Side-chain replacements in a nanobody against a bacterial DUF7768 domain-containing protein

Target, the DUF7768 domain-containing protein: MKLTVIESPYAGDIKKNIEYAKKCVLDCLRRGEAPYASHLFFTQDGLLDDTVPEQRKQGMEAGFAWGEKGAQRAVYIDRGLSSGMMAGIAEAVERGQKVVFRSIEGRDVAEYECLYRTANWTTCEVEHEEALFV

Starting nanobody, numbered sequentially: QVQLQESGGGSVQAGGSLTLSCAASGYTDGILIMGWFRQAPGKENEGVAAIYLRRGRTTYADSVKGRFTISRDNAKDTVYLRMNSLKPEDTAIYYCASLVIDESLGRFSKYWGQGTQVTVSS

Predicted starting complex, target first:
């Protein structure tokens, strides 16, 4: 069973982001994975407060600890990439942890996969020519 | 925007050495990774080496491990590729590339240099 840390947005429209995160968890379960969503888990009443920087960092560090045990990081892109998600991706890349990109709404993830492949210095046809990716 | 300028290419005999440099300018604060790709005639681009600027991790293609070393100059937003024990198969156009991450805007961007020719003669 593959261990999977979920990256999805939380801050902003919290109610919609929580509902989205639950769908991401269900997607992982359908894939036969063991999902972990720190922003969903630790933001329960009485645990961590994501608006407190030290507590937000604790939640993020828990996710990186799973990566050290071989967990992959699954980035769900349907609601965009928040600053927190971008920080998590950058740190995972810096640590050499596996990152995959996903959509539950059927969106094309190829441009994100090409960026990740470039970060691991793997050739991607879309990025063969001089181009900027946003 | 990030601009990348390569230098240091040229011709050398097999077994020789060259050092390539890549100077970054513009929005350099967001650069996460800098590194090198190469393209030989009739072949696809191949990643050669990369350095991850926040923690200093380096990666290399298997074909260059032990012969090539990537390093950075902390003061100048410049990376170097020291290429030793060069072989004719290392002949290619070498491109500097950077991956830029803007955490505030939620964006990834990749930038390329113009390329510099490296030719290794038998």
């Amino acid at each position: 069973m593959k261990l999977t840390v979920i990256e999805s947005p939380y801050a902003g429209d919290i109610k919609k982001n929580i509902e989205y995160a639950k769908k991401c968890v269900l997607d992982c379960l359908r894939r036969g994975e063991a999902p972990y969503a720190s922003h969903l888990f630790f933001t329960q009443d009485g645990l961590l407060d994501d608006t407190v920087p030290e507590q937000r960092k604790q939640g993020m560090e828990a996710g990186f600890a799973w990566g050290e045990k071989g967990a992959q990081r699954a980035v769900y892109i349907d609601r965009g990439l928040s600053s927190g998600m971008m920080a998590g991706i950058a740190e995972a890349v810096e640590r050499g942890q596996k990152v995959v990109f996903r959509s539950i709404e059927g969106r094309d993830v190829a441009e994100y996969e090409c960026l990740y492949r470039t970060a691991n210095w793997t050739t991607c046809e879309v990025e063969h020519e001089e181009a900027l990716f946003v | 925007q990030v601009q990348l300028q390569e230098s240091g290419g040229g011709s050398v005999q097999a077994g020789g050495s060259l050092t390539l440099s890549c100077a970054a300018s513009g929005y350099t604060d967001g650069i996460l990774i800098m590194g090198w790709f190469r393209q030989a005639p009739g072949k696809e681009n191949e990643g050669v080496a990369a350095i991850y600027l926040r923690r200093g991790r380096t990666t290399y293609a298997d074909s260059v491990k032990g012969r090539f070393t990537i390093s950075r100059d902390n003061a100048k937003d410049t990376v170097y590729l020291r290429m030793n024990s060069l072989k004719p198969e290392d002949t290619a156009i070498y491109y500097c590339a950077s991956l830029v991450i803007d955490e505030s805007l939620g964006r990834f961007s990749k930038y390329w240099g113009q390329g510099t020719q490296v030719t290794v003669s038998s």

All structures and binding effects described here were computed, not measured.

1. Replacing Met34 in the nanobody's CDR1 with Phe gave a variant predicted to bind more weakly. Met34 had only grazed target Trp121, and with Phe the complex could not be modelled reliably, perhaps because a rigid ring fitted worse than a flexible chain. The starting design remained the reference.

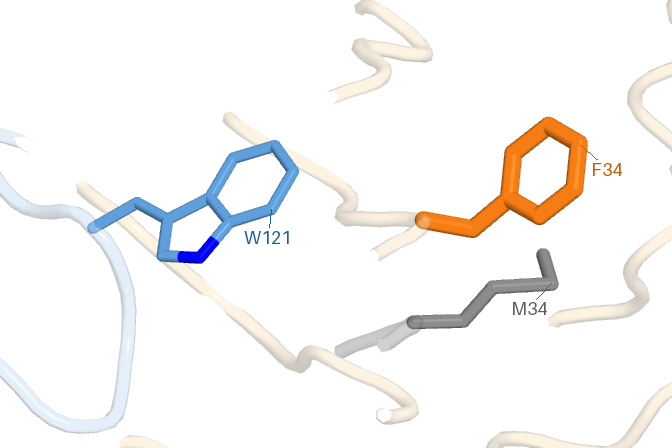
Met34 to Phe beside target Trp121, with the old side chain in gray, the new one in orange and the target in blue. Dashes in these pictures mark polar contacts in a single prediction; the text goes by what most predictions agree on, which may be fewer bonds.

2. Gly30 to Ser and Ile33 to Ala, both in CDR1, were together predicted to boost binding greatly. Position 30 had no lasting target contact either way. Ile33 had rested against target Ala119 and Trp121, whereas Ala only brushed Trp121. Elsewhere, binder Arg54 gained a salt bridge to target Glu91, and binder Phe37 and Arg57 reached Thr123 and Gly96, respectively. The smaller side chain may have let the nanobody settle better, though neither replacement was tested alone. This became the reference.

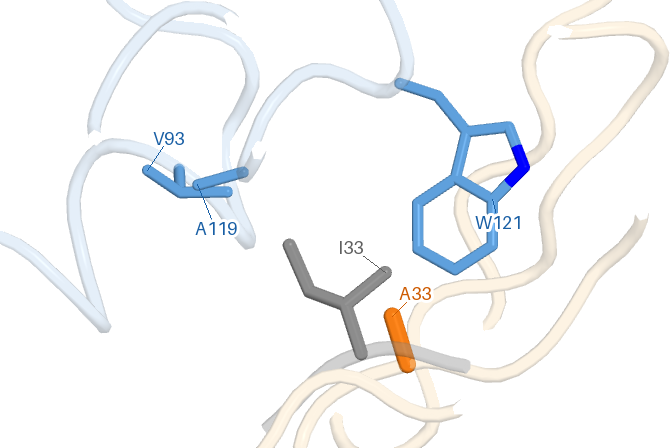
Ile33 to Ala, with target Val93, Ala119 and Trp121.

3. Arg54 to Glu in CDR2, with Ile101 to Val and Phe108 to Asp in CDR3, was strongly disfavored by the calculation. No dependable binding geometry emerged. Arg54 had engaged target Glu91 and Glu94, which would probably repel a glutamate. Ile101 and Phe108 had both covered target Met86, with Phe108 also meeting Ile89, Ala90 and Ala119, a nonpolar patch ill suited to aspartate.

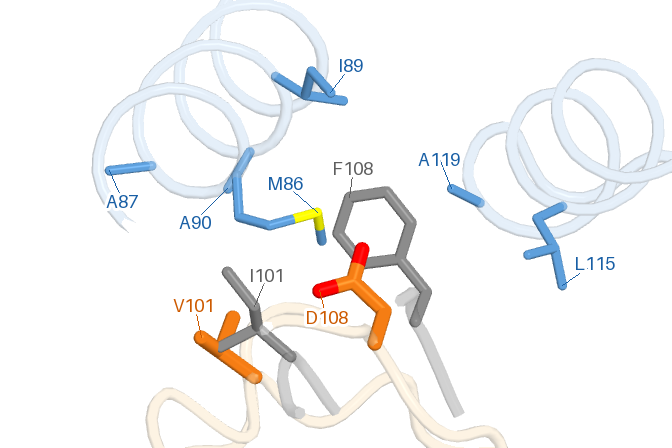
Phe108 to Asp and Ile101 to Val, laid onto the reference pose near target Met86, Ile89 and Ala119.

4. With Gly35 to Glu in CDR1, Leu53 to Val in CDR2 and Leu99 to Tyr in CDR3, the modelled interaction got much weaker. Gly35 and Leu53 had lightly touched target Trp121 and Glu94, respectively, and Leu99 had lain against Ala119. The variant could not be placed with confidence, possibly because of added bulk and charge near Trp121.

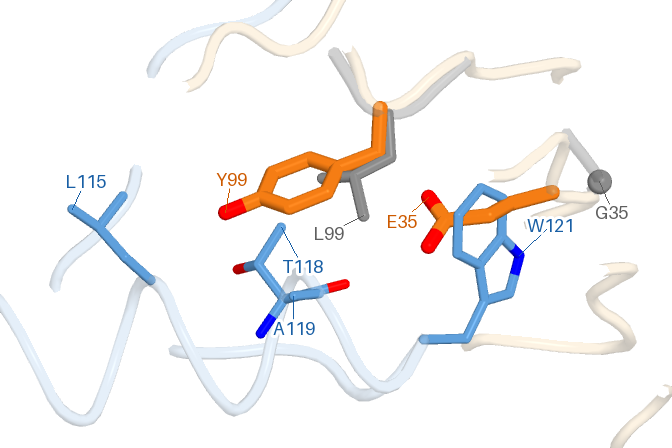
Leu99 to Tyr and Gly35 to Glu, laid onto the reference pose near target Thr118, Ala119 and Trp121.

5. Lys110 to Arg in CDR3 left predicted binding essentially unchanged. Arg kept the contact with target Thr118 and added a hydrogen bond to its backbone, but binder Phe37 lost Thr123 and binder Arg54 lost its salt bridge to Glu91. Gains and losses may have cancelled, and the reference kept Lys.

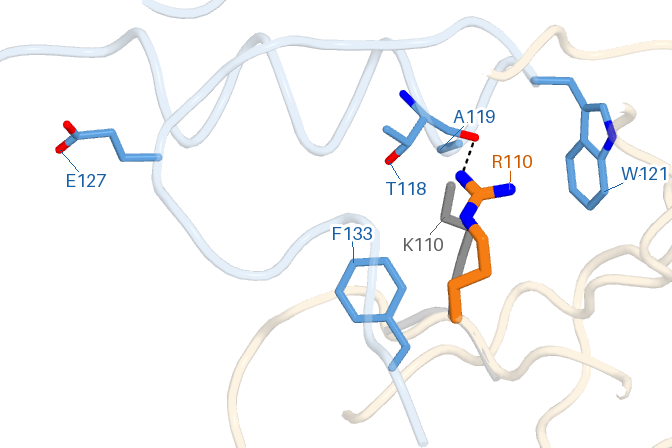
Lys110 to Arg, with target Thr118, Glu127 and Phe133.

6. A variant combining Leu53 to Phe, Leu99 to Lys and Phe108 to Tyr was expected to be a far weaker binder. It had no trustworthy pose to interpret. Leu99 and Phe108 had both made nonpolar contact with target Ala119, so a charge and a hydroxyl may have been costly to bury there.

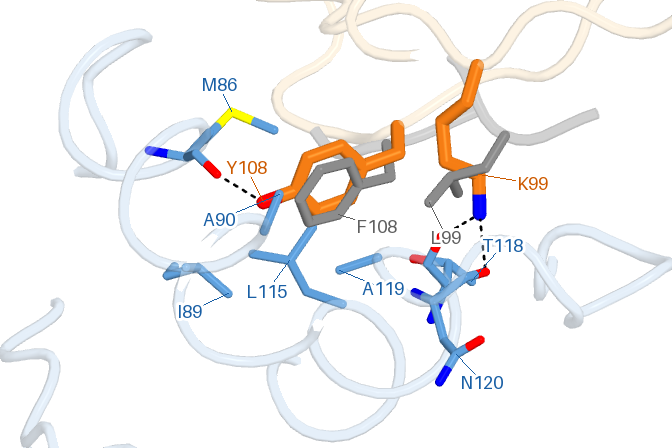
Phe108 to Tyr and Leu99 to Lys, with target Met86, Ile89 and Ala119.

7. Gly35 to Asn plus Leu99 to Ser was predicted to diminish binding sharply. The model again found no convincing arrangement. Ser may have been too short and polar to replace leucine against target Ala119, while Asn may have crowded target Trp121.

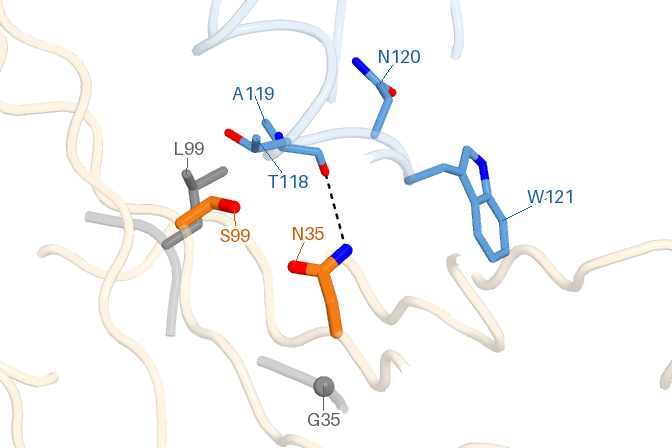
Leu99 to Ser and Gly35 to Asn, with target Ala119 and Trp121.

8. After Leu32 to Trp in CDR1, the nanobody was predicted to bind more tightly. Leu had contacted only target Ala90, while Trp spread across Ala90, Val93, Glu94 and Ala119 and hydrogen bonded to Glu94. An indole offers a broad nonpolar face and an NH donor, which plausibly suited this hydrophobic patch with an acidic edge. Binder Arg54 also switched its salt bridge from Glu91 to Glu94. The variant became the reference.

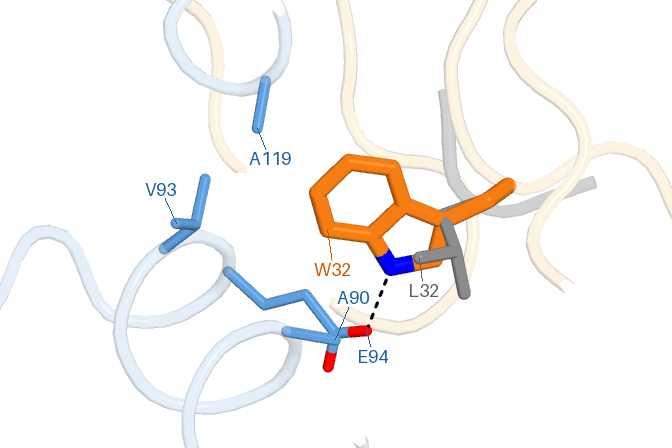
Leu32 to Trp, with target Ala90, Val93, Glu94 and Ala119.

9. Trp32 to Phe, joined by Glu103 to Val and Leu105 to Arg in CDR3, made the modelled interaction weaker. Phe32 lost the hydrogen bond to target Glu94 and the contact with Ala119. Position 103 traded target Ala87 for Ser83, and position 105 still only skimmed Phe133. Loss of the indole was a likely contributor.

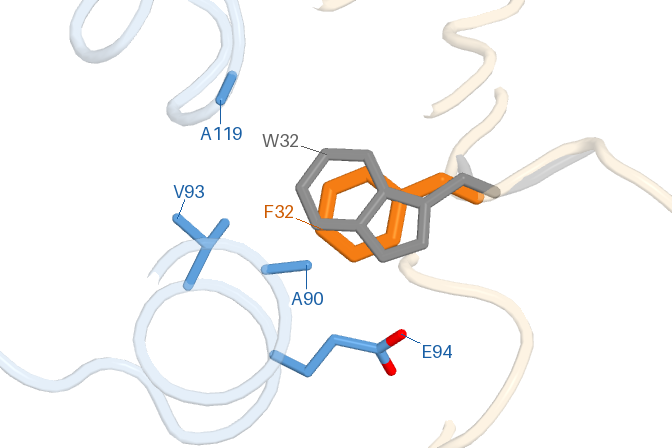
Trp32 to Phe, with target Ala90, Val93, Glu94 and Ala119.

10. Gly35 to His, on its own, was heavily disfavored by the calculation. As in the variants carrying Glu or Asn here, no reliable complex formed. This suggested that the spot next to target Trp121 had little room for a side chain, or that the nanobody's local structure depended on glycine.

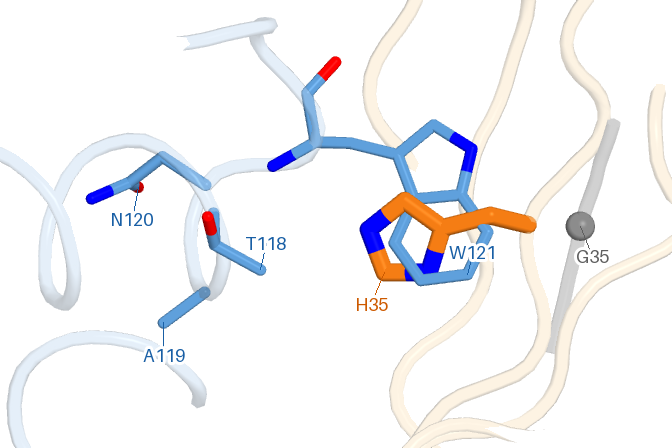
Gly35 to His, laid onto the reference pose near target Ala119 and Trp121.

11. Pairing Trp32 to Phe with Ile101 to Asp gave a nanobody predicted to bind far more weakly. Its position on the target was uncertain. Since Phe32 had been compatible with a defined pose in variant 9, the likelier cause was a carboxylate where Ile101 had met hydrophobic target Met86.

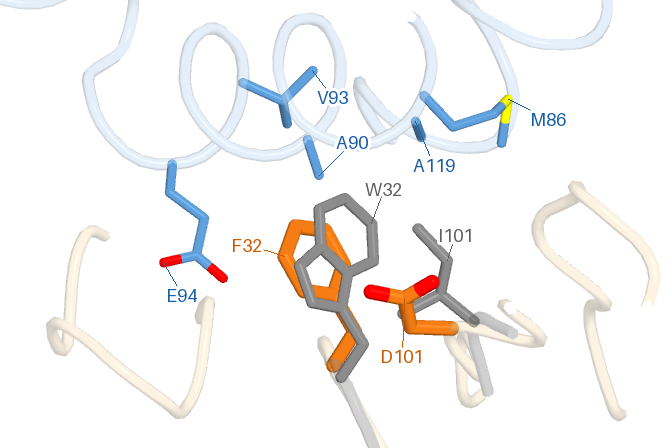
Trp32 to Phe and Ile101 to Asp, with target Met86, Ala90 and Glu94.

12. Met34 to Tyr, with Gly106 to Met in CDR3, was predicted to diminish binding greatly. Tyr34 still hardly touched target Trp121, while Met106 reached target Leu81, Ser82 and Ser83, where Gly had only grazed Met86. However, the nanobody shifted: its Trp32 lost Glu94, and its Trp36 lost a backbone hydrogen bond to Trp121. The new contacts apparently did not make up for these losses.

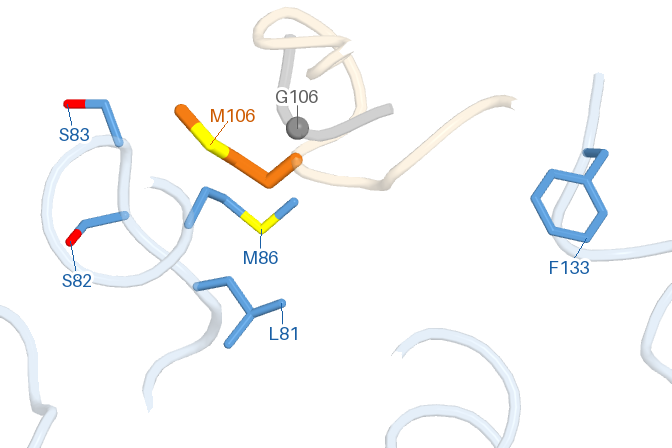
Gly106 to Met, with target Leu81, Ser82, Ser83 and Met86.

13. The single replacement Ile101 to Thr was expected to yield a weaker binder. Thr still touched target Met86, but the pose moved, binder Trp32 lost its hydrogen bond to Glu94, and binder Arg57 stopped packing against Glu94 and Gly96. A larger, fully nonpolar side chain here probably helped hold the nanobody in register.

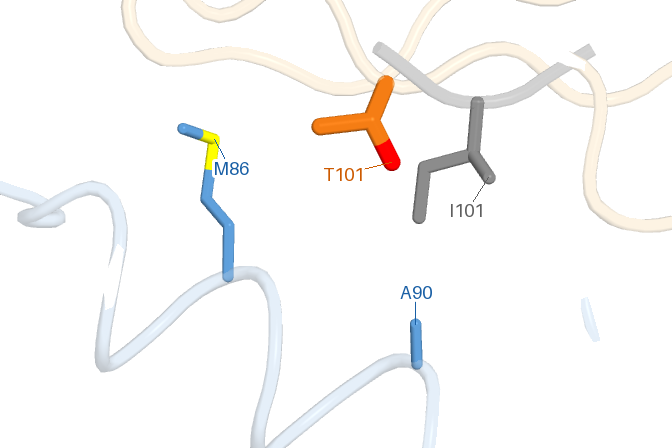
Ile101 to Thr, with target Met86 and Ala90.

14. Glu103 to Val alone made little difference to predicted binding. Val kept the contact with target Ala87 and added Met86, but was not carried forward. The acid therefore seemed dispensable, and the loss in variant 9 more likely involved its other replacements.

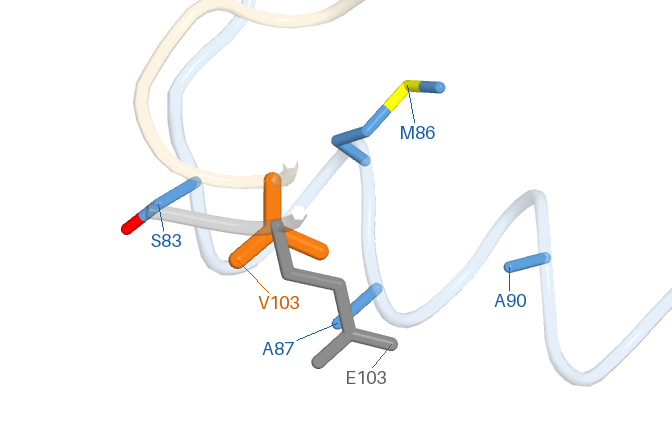
Glu103 to Val, with target Ser83, Met86 and Ala87.

15. With Ala50 to Val and Arg55 to Lys in CDR2, plus Leu99 to Tyr, the modelled interaction became far weaker. Val50 still lay against target Trp121. Lys55 kept the salt bridge to target Glu91 and stayed near the like-charged Arg95, but lost arginine's packing against Glu94 and Arg95. Tyr99 added contact with target Ala119 and a hydrogen bond to the Thr118 backbone. These contacts did not readily explain so large a drop.

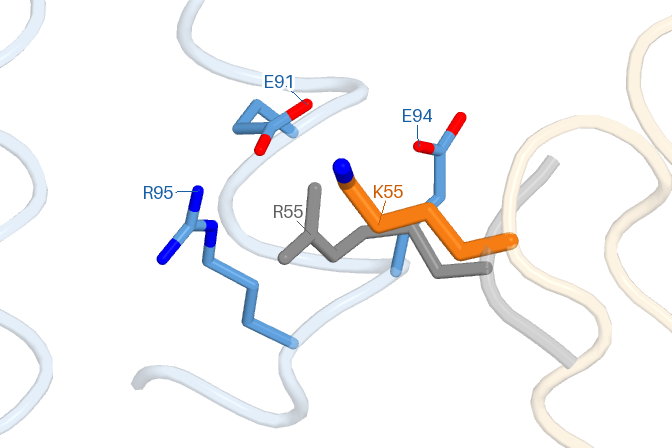
Arg55 to Lys, with target Glu91, Glu94 and Arg95.

16. Thr59 to Val in CDR2, with Glu103 to Phe and Leu105 to Gly, was favored by the calculation. Phe103 lay along target Ser83, Met86 and Ala87, where Glu had met only Ala87. Position 59 stayed at the fringe of target Asn120 and Trp121, and Gly105 gave up a faint contact with Phe133. Wider coverage of the helix by the ring was a plausible reason, though no variant isolated it. This became the reference.

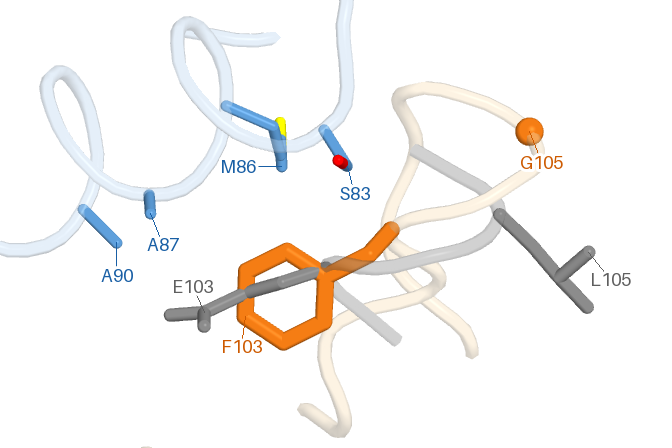
Glu103 to Phe and Leu105 to Gly, with target Ser83, Met86 and Ala87.

Variant 16 was the best design overall, with a confidently modelled interface, and was predicted to bind much more tightly than the starting nanobody. It carried Gly30 to Ser, Leu32 to Trp, Ile33 to Ala, Thr59 to Val, Glu103 to Phe and Leu105 to Gly.

Final sequence: QVQLQESGGGSVQAGGSLTLSCAASGYTDSIWAMGWFRQAPGKENEGVAAIYLRRGRTVYADSVKGRFTISRDNAKDTVYLRMNSLKPEDTAIYYCASLVIDFSGGRFSKYWGQGTQVTVSS

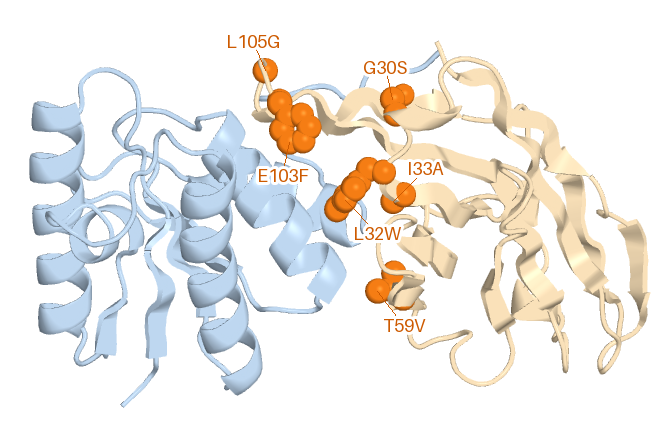
The whole final complex, with the target in pale blue, the nanobody in pale orange and side chains that differ from the start as orange spheres.

The predictions favored large nonpolar side chains along the target helix containing Met86 and Ala90. Binder Trp32, which also hydrogen bonded to target Glu94, and Ile101 had support from single replacements, while Phe103 and Phe108 were judged only in combinations. Binder Arg54 and Arg55 complemented acidic Glu91 and Glu94, and Tyr52 and Arg57 hydrogen bonded to the target backbone. Around target Trp121, the favored design had small residues at 33, 35 and 50, nonpolar Phe37 and Leu99, and backbone hydrogen bonds from Trp36 and Ala49.

The calculations argued against aromatic rings at binder position 34, replacing Gly35, and polar side chains at 101. Less directly, they also disfavored an acid at 54 and polar groups at 99 or 108. Extra contacts brought no predicted benefit when they came with a shifted pose that broke the hydrogen bond from Trp32 to target Glu94.